The target is a DUF1492 domain-containing protein from Lactobacillales, and the sequence used here may be a single domain of it.

Target sequence: MSEAKYLLQKIAFLDAEINSLIREHESVKSTLLKATDYSNEPVATTKRNTSEDKLVKLADKSSDIDLKIDELVDFKIMMGDYINRIEDIKYRIILREHYINGVPFSELPDVSDVIRYSERHLHRLHGEALLAFQEVLKDVS

The site is mostly helical. Hydrophobic residues such as Leu7, Leu14, Phe75 and Met79 lie alongside charged ones, including Lys10, Glu17, Glu24 and Lys68. The binder is a 64-residue minibinder.

Starting design: SAEENRLALISAIFKAFGLIFRAIETGDPEARRRAEEAIESVDRFERGEISAEELREIMRRLEQ

Computed backbone of the complex, before any changes:
Amino acid sequence: MSEAKYLLQKIAFLDAEINSLIREHESVKSTLLKATDYSNEPVATTKRNTSEDKLVKLADKSSDIDLKIDELVDFKIMMGDYINRIEDIKYRIILREHYINGVPFSELPDVSDVIRYSERHLHRLHGEALLAFQEVLKDVS
Amino acid sequence: SAEENRLALISAIFKAFGLIFRAIETGDPEARRRAEEAIESVDRFERGEISAEELREIMRRLEQ
């Protein structure tokens, strides 16, 4: 696998995985907030302390997720800048829409008239776009 | 935990990115070997062949 394809595929994976963690985190938070019903009397101190322990753990995990979001944003911006160095607009649109914006390959013809081609033709253009991106990466130094 | 394994994977991928760019920028054969090992180690972890702790140790070594 070329470095170009690896970087682009892992950006797409990271985006999906980090968003999944965010959704799971919000679900846990919602469950915990519902469980903080104050109908119980002060003797629920053990129950309240358990909820506080869970809130601390949730805050720690939220902080870890925030750091990963920041790293991902930085990499997306950098990859977008490298994509922008590709001379051919068709290649730029294909790579940005598919890998950065998460558009499925089958839907690419719908995002721009510039790339409104058959699936077979888009598959060929995609391979060419990856080669063009690989050349941009070689010129970074 | 499952969440910590997912975060370990995410962290390892970012480290692999850094190693790849160092290899590209320097053109150094050793940097290239390190980047290739990082990519393989992430793949092995994804296949369940190594643990999160083993992955972290490998990445720490590769960044030295």
């Amino acid at each position: 696998m070329s470095e170009a394809k690896y970087l682009l595929q892992k950006i797409a994976f990271l985006d999906a995985e980090i968003n999944s963690l965010i959704r799971e985190h919000e679900s846990v938070k919602s469950t915990l907030l519902k469980a903080t019903d104050y109908s119980n009397e002060p003797v629920a101190t053990t129950k309240r302390n358990t909820s506080e322990d869970k809130l601390v753990k949730l805050a720690d995990k939220s902080s870890d997720i925030d750091l990963k979001i920041d790293e991902l944003v930085d990499f997306k911006i950098m990859m977008g800048d490298y994509i922008n160095r590709i001379e051919d607009i068709k290649y730029r649109i294909i790579l940005r829409e598919h890998y950065i914006n998460g558009v499925p390959f089958s839907e690419l013809p719908d995002v721009s008239d510039v790339i409104r081609y058959s699936e077979r033709h888009l598959h060929r253009l995609h391979g060419e776009a990856l080669l063009a991106f690989q050349e941009v990466l070689k010129d970074v130094s | 935990s499952a969440e910590e394994n997912r975060l370990a994977l995410i962290s390892a991928i970012f480290k692999a990115f850094g190693l790849i760019f160092r290899a590209i920028e320097t053109g150094d054969p050793e940097a290239r070997r390190r980047a290739e090992e990082a990519i393989e180690s992430v793949d092995r972890f994804e296949r369940g062949e190594i643990s999160a702790e083993e992955l972290r140790e490998i990445m720490r070594r590769l960044e030295q």

Every structure and binding outcome described here is predicted by computation, not measured. Each round mutates the working design, the best binder so far, and is judged against it.

## Round 1: E46S

E46S, in the binder's second helix, leaves the calculated outcome essentially unchanged. Glu46 forms a salt bridge with the target's Lys10, whereas serine makes no lasting contact. The bridge appears dispensable, and the working design keeps Glu46.

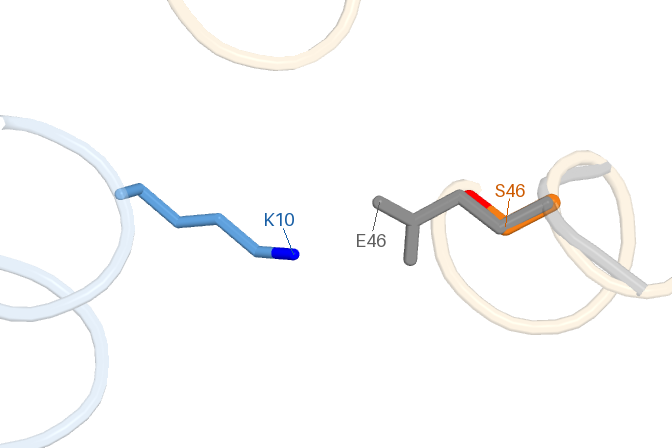
E46S beside target Lys10, with the old side chain gray, the new one orange and target residues blue. Each close-up shows one of several predicted models, with close polar atoms joined by dashes; a bond that most other predictions lack is treated as absent in the text.

## Round 2: R6V

R6V, in the first helix, is computed to be strongly unfavorable. Arg6 forms salt bridges with the target's Glu17 and Glu24, hydrogen-bonds to Ser20 and lies against Leu21. Short, uncharged valine cannot supply that polar network, and the variant cannot be placed reliably on the target.

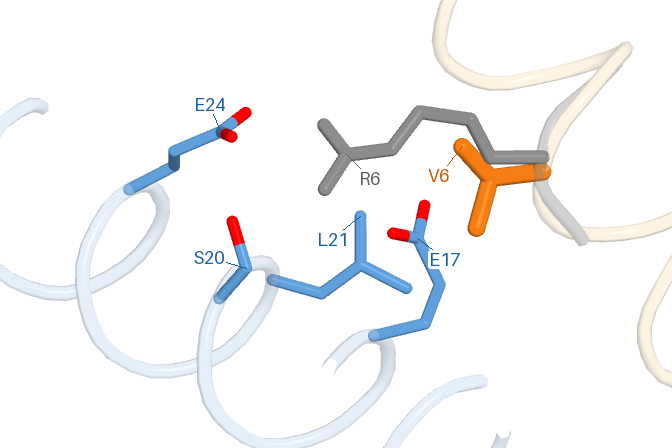
R6V overlaid on the earlier design's pose, with target Glu17, Ser20, Leu21 and Glu24.

## Round 3: R6Q/F21Y

The calculation heavily disfavors R6Q/F21Y. Gln6 hydrogen-bonds to the target's Glu17 and touches Leu21, but forms no salt bridges. Tyr21 keeps the original phenylalanine's contacts with target Leu7, Met78 and Met79 while losing Phe75 and Tyr82. Either mutation could be responsible.

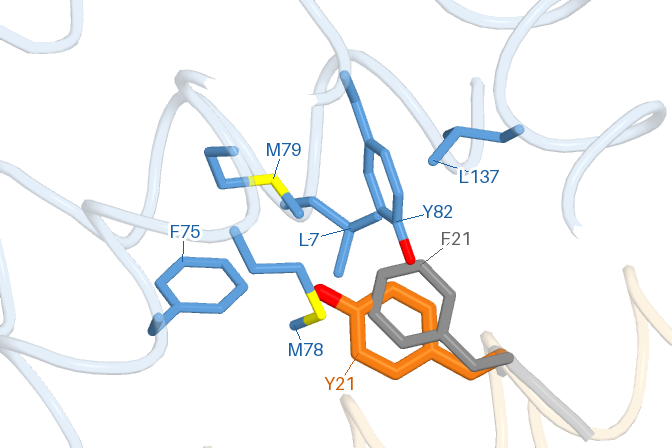
F21Y among target Leu7, Phe75, Met78, Met79 and Tyr82.

## Round 4: L9I

L9I is computed to be neutral. Both isomers rest against the target's Phe13, suggesting that the branching of this hydrophobic side chain matters little. Leu9 stays.

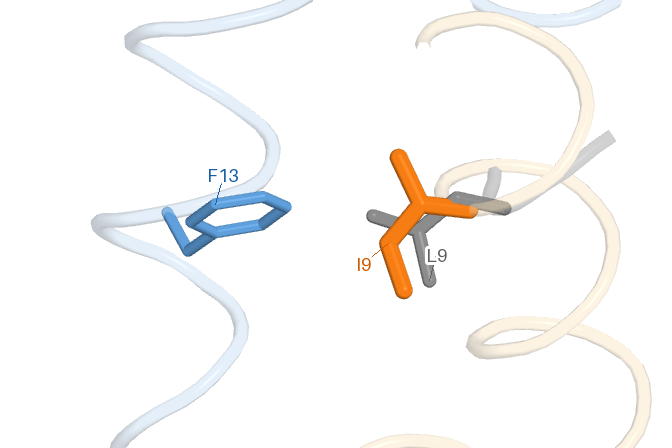
L9I next to target Phe13.

## Round 5: I10F/I39H

I10F/I39H is disfavored by the calculation. Like isoleucine, Phe10 contacts the target's Leu14, Glu17 and Ile18, but it exchanges Lys68 for Leu21, which the binder's Arg6 stops touching. His39 preserves the contact with target Tyr6. The larger ring at 10 may crowd Arg6, or histidine may be too polar at 39; the pair cannot separate these possibilities.

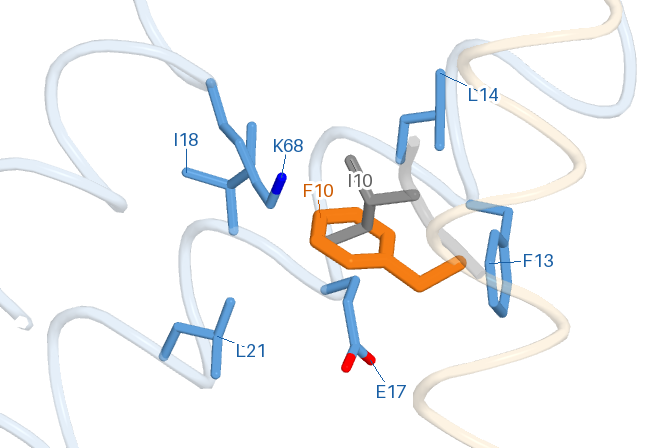
I10F with target Leu14, Glu17, Ile18, Leu21 and Lys68.

## Round 6: R6Y

R6Y is computed to be highly unfavorable. Tyrosine holds no persistent contact with the target, so arginine's salt bridges and hydrogen bond vanish. Size and a hydroxyl seem to be poor substitutes for a flexible positive side chain.

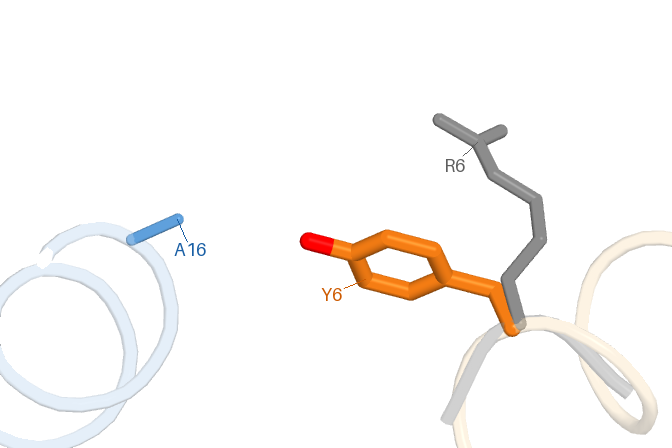
R6Y near target Ala16, with the old binder overlaid on the new pose.

## Round 7: I13F

I13F is sharply disfavored by the calculation. The binder's Ile13 sits against target Lys10, Phe13 and Leu14. The new ring retains Lys10 and Leu14 but trades Phe13 for Tyr6, perhaps because it is too bulky for the space isoleucine fills.

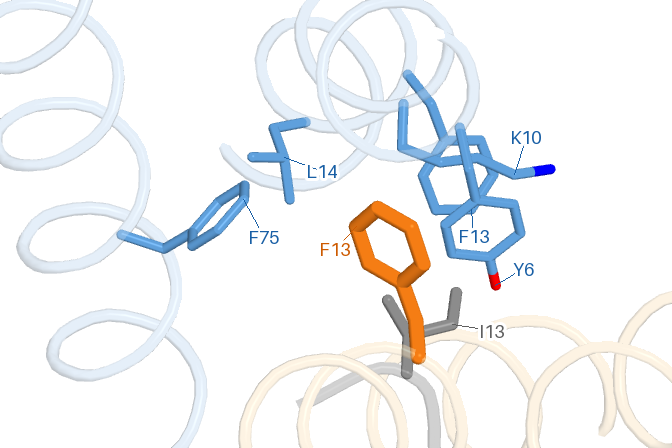
I13F among target Tyr6, Lys10, Phe13 and Leu14.

## Round 8: R6V/L7E

R6V/L7E is computed to be unfavorable. Val6 only grazes the target's Glu17. At binder position 7, leucine has just marginal contact with target Leu21, Asp64 and Lys68, whereas glutamate forms a salt bridge with Lys68. The setback is smaller than for R6V alone, suggesting that Glu7 partly compensates. Neither mutation is kept from this round.

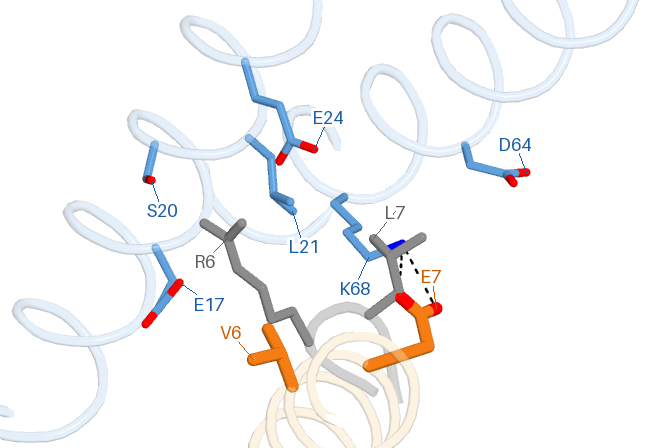
R6V/L7E with target Glu17, Ser20, Leu21, Glu24, Asp64 and Lys68.

## Round 9: F21N

The calculation strongly disfavors F21N. Phe21 nestles among the target's Leu7, Phe75, Met78, Met79 and Tyr82. Asparagine offers only a hydrogen bond to Tyr82, apparently poor compensation for leaving this hydrophobic patch uncovered.

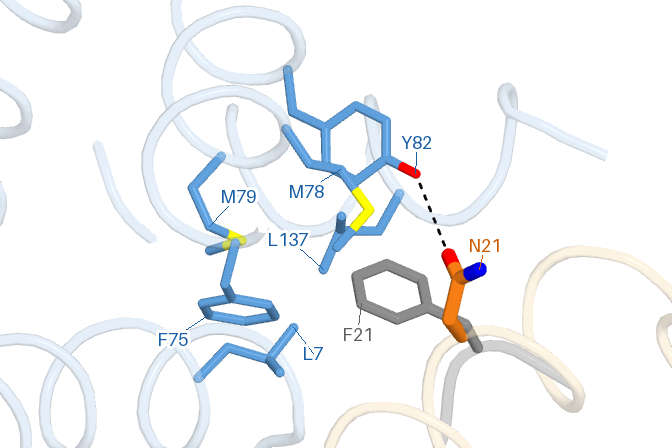
F21N with target Leu7, Phe75, Met78, Met79 and Tyr82.

## Round 10: F17I

F17I is computed to be favorable and joins the working design. Phe17 touches the target's Tyr6, Leu7, Lys10, Ile11, Leu14 and Phe75; isoleucine keeps only Leu7 and Phe75. Meanwhile, the binder's Ile24 gains target Val140. Lost contacts do not by themselves explain an improvement, but a smaller side chain may let the helix settle more comfortably.

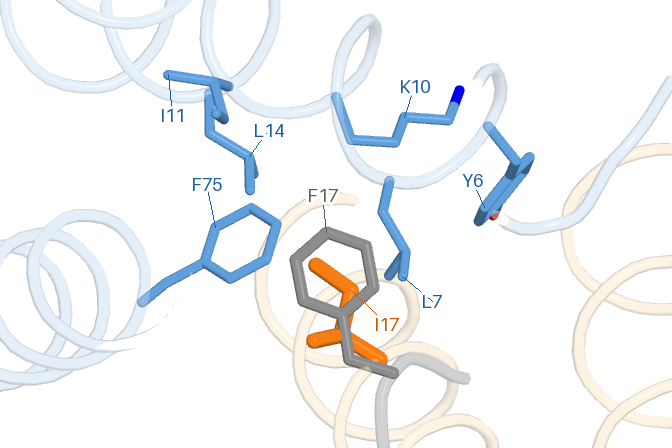
F17I among target Tyr6, Leu7, Lys10, Ile11, Leu14 and Phe75.

## Round 11: L7E/T26S

L7E/T26S is favored by the calculation, and both mutations are carried forward. Glu7 again replaces a marginal leucine contact with a salt bridge to the target's Lys68. Neither threonine nor serine at 26 engages the target consistently. Glu7 is the likelier contributor, in line with round 8, although this pair does not isolate it.

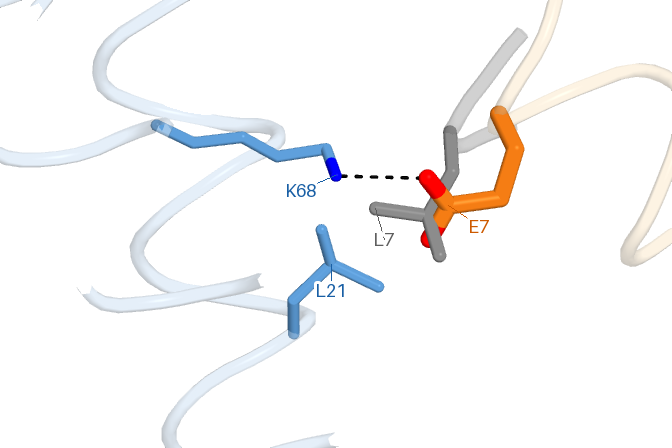
L7E beside target Leu21 and Lys68.

## Round 12: I17L

The calculation favors I17L, which enters the working design. Leucine touches the same target residues as isoleucine, Leu7 and Phe75. Elsewhere, the binder's Phe14 regains target Phe75, and Ile24 adds a contact with target Glu3 and a backbone hydrogen bond to Ser141. Leucine's shape and greater helix propensity may seat the whole helix better.

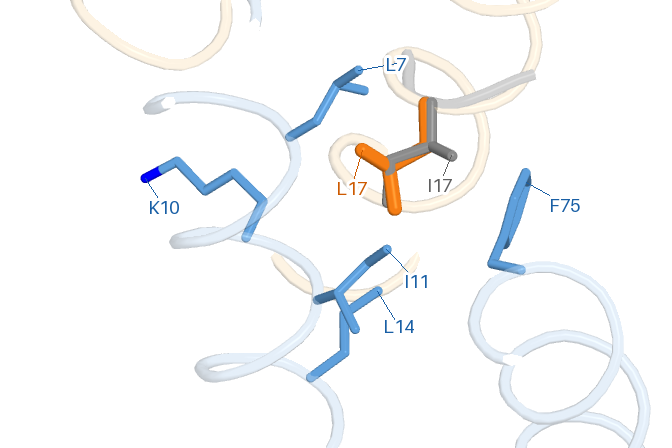
I17L with target Leu7, Lys10, Ile11, Leu14 and Phe75.

## Round 13: I13W/F21A

I13W/F21A is computed to be very unfavorable. No trustworthy binding arrangement emerges, so the new contacts are unknown. Tryptophan adds bulk where phenylalanine already fared poorly, and alanine removes the ring facing the target's Met78 and Met79. Either could be enough.

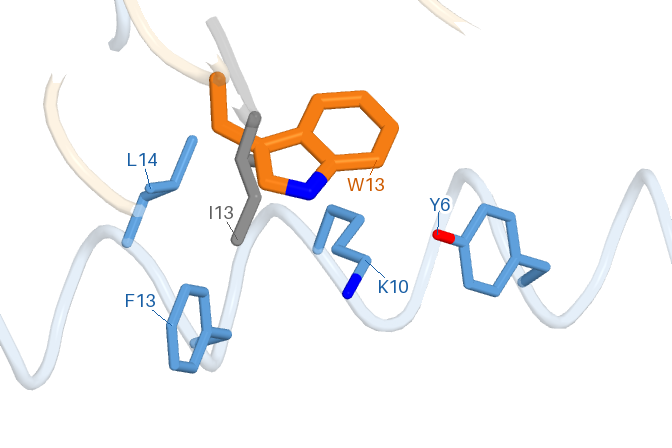
I13W with target Tyr6, Lys10, Phe13 and Leu14.

## Round 14: F14W

F14W is strongly disfavored by the calculation. Tryptophan touches the same target residues as phenylalanine: Leu14, Ile18, Lys68, Glu71, Leu72 and Phe75. However, the binder's Arg6 loses target Ser20, Leu21 and Glu24. The larger ring may shift the helix, disturbing interactions two turns away.

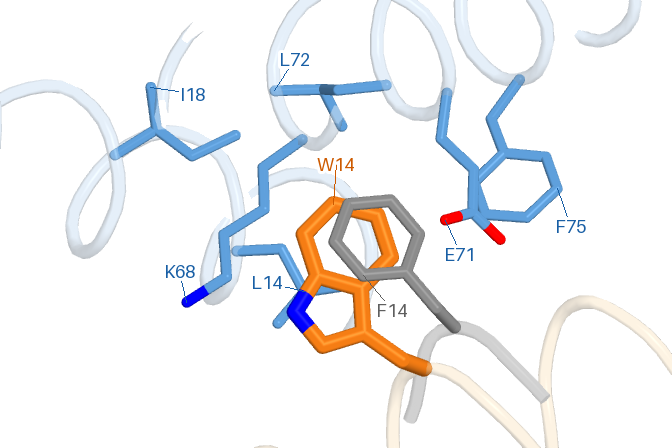
F14W among target Leu14, Ile18, Lys68, Glu71, Leu72 and Phe75.

## Round 15: I39N

I39N, in the second helix, is computed to be strongly unfavorable. Asparagine still lies against the target's Tyr6 and even adds a hydrogen bond to it. Yet the binder's Ile20 and Ile24 lose target Glu3, and Glu25 loses its hydrogen bond to target Tyr82. Hydrophobic Ile39 may help hold the binder's helices in position.

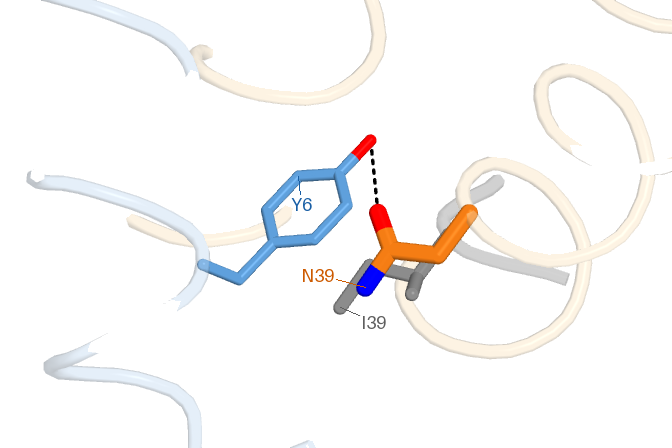
I39N next to target Tyr6.

## Round 16: E7D

E7D makes no appreciable difference in the calculation, so Glu7 stays. The shorter aspartate loses the salt bridge to the target's Lys68. That bridge is therefore unlikely to explain round 11 on its own; having an acidic residue in place of leucine may be what counts.

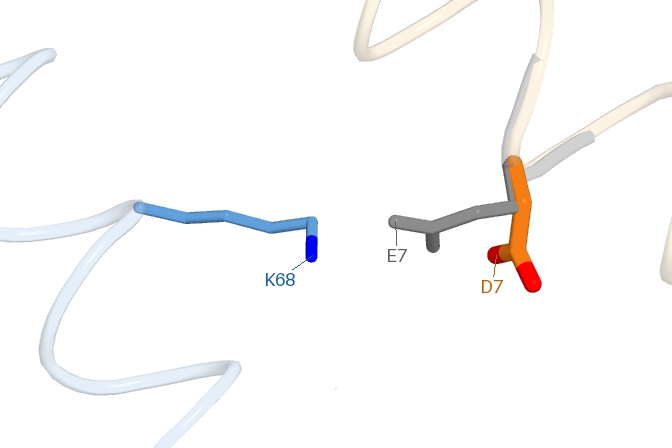
E7D beside target Lys68.

## What the target wants

The best design is the one from round 12, carrying L7E/F17L/T26S. It is computed to be far more favorable than the start, with a confidently predicted interface.

Final design: SAEENREALISAIFKALGLIFRAIESGDPEARRRAEEAIESVDRFERGEISAEELREIMRRLEQ

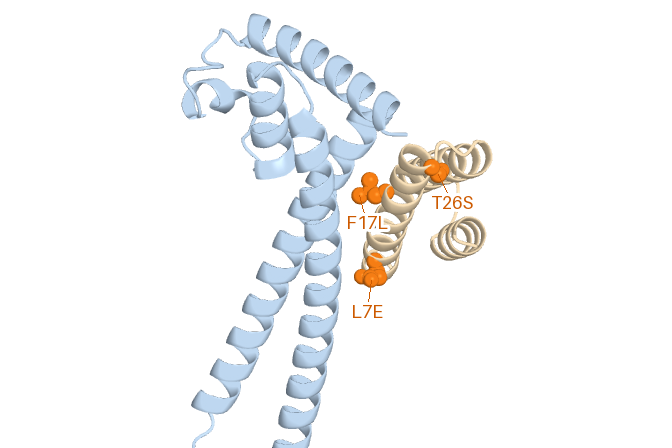
The final complex, with the target pale blue, the binder pale orange and the side chains that differ from the start as orange spheres.

The predictions favor a hydrophobic face on the binder's first helix, with side chains sized to fit. Phe14 covers the target's Leu14, Ile18 and Leu72, and Phe21 covers the patch around Met78 and Met79. Between them, position 17 does best with leucine, followed by isoleucine and then phenylalanine. Isoleucine is preferred at 13 and, on the second helix, at 39. Ile10, Ile20 and Ile24 extend the interface, though none is tested alone.

Among charged positions, the predictions favor arginine at 6, facing the target's Glu17 and Glu24, and probably an acidic residue at 7, near Lys68. Positions 9 and 46 tolerate the substitutions tried.

The changes they disfavor are replacing Arg6, enlarging position 13 or 14, and exchanging the hydrophobic side chain at 21 or 39 for a small polar one, even when it gains a hydrogen bond.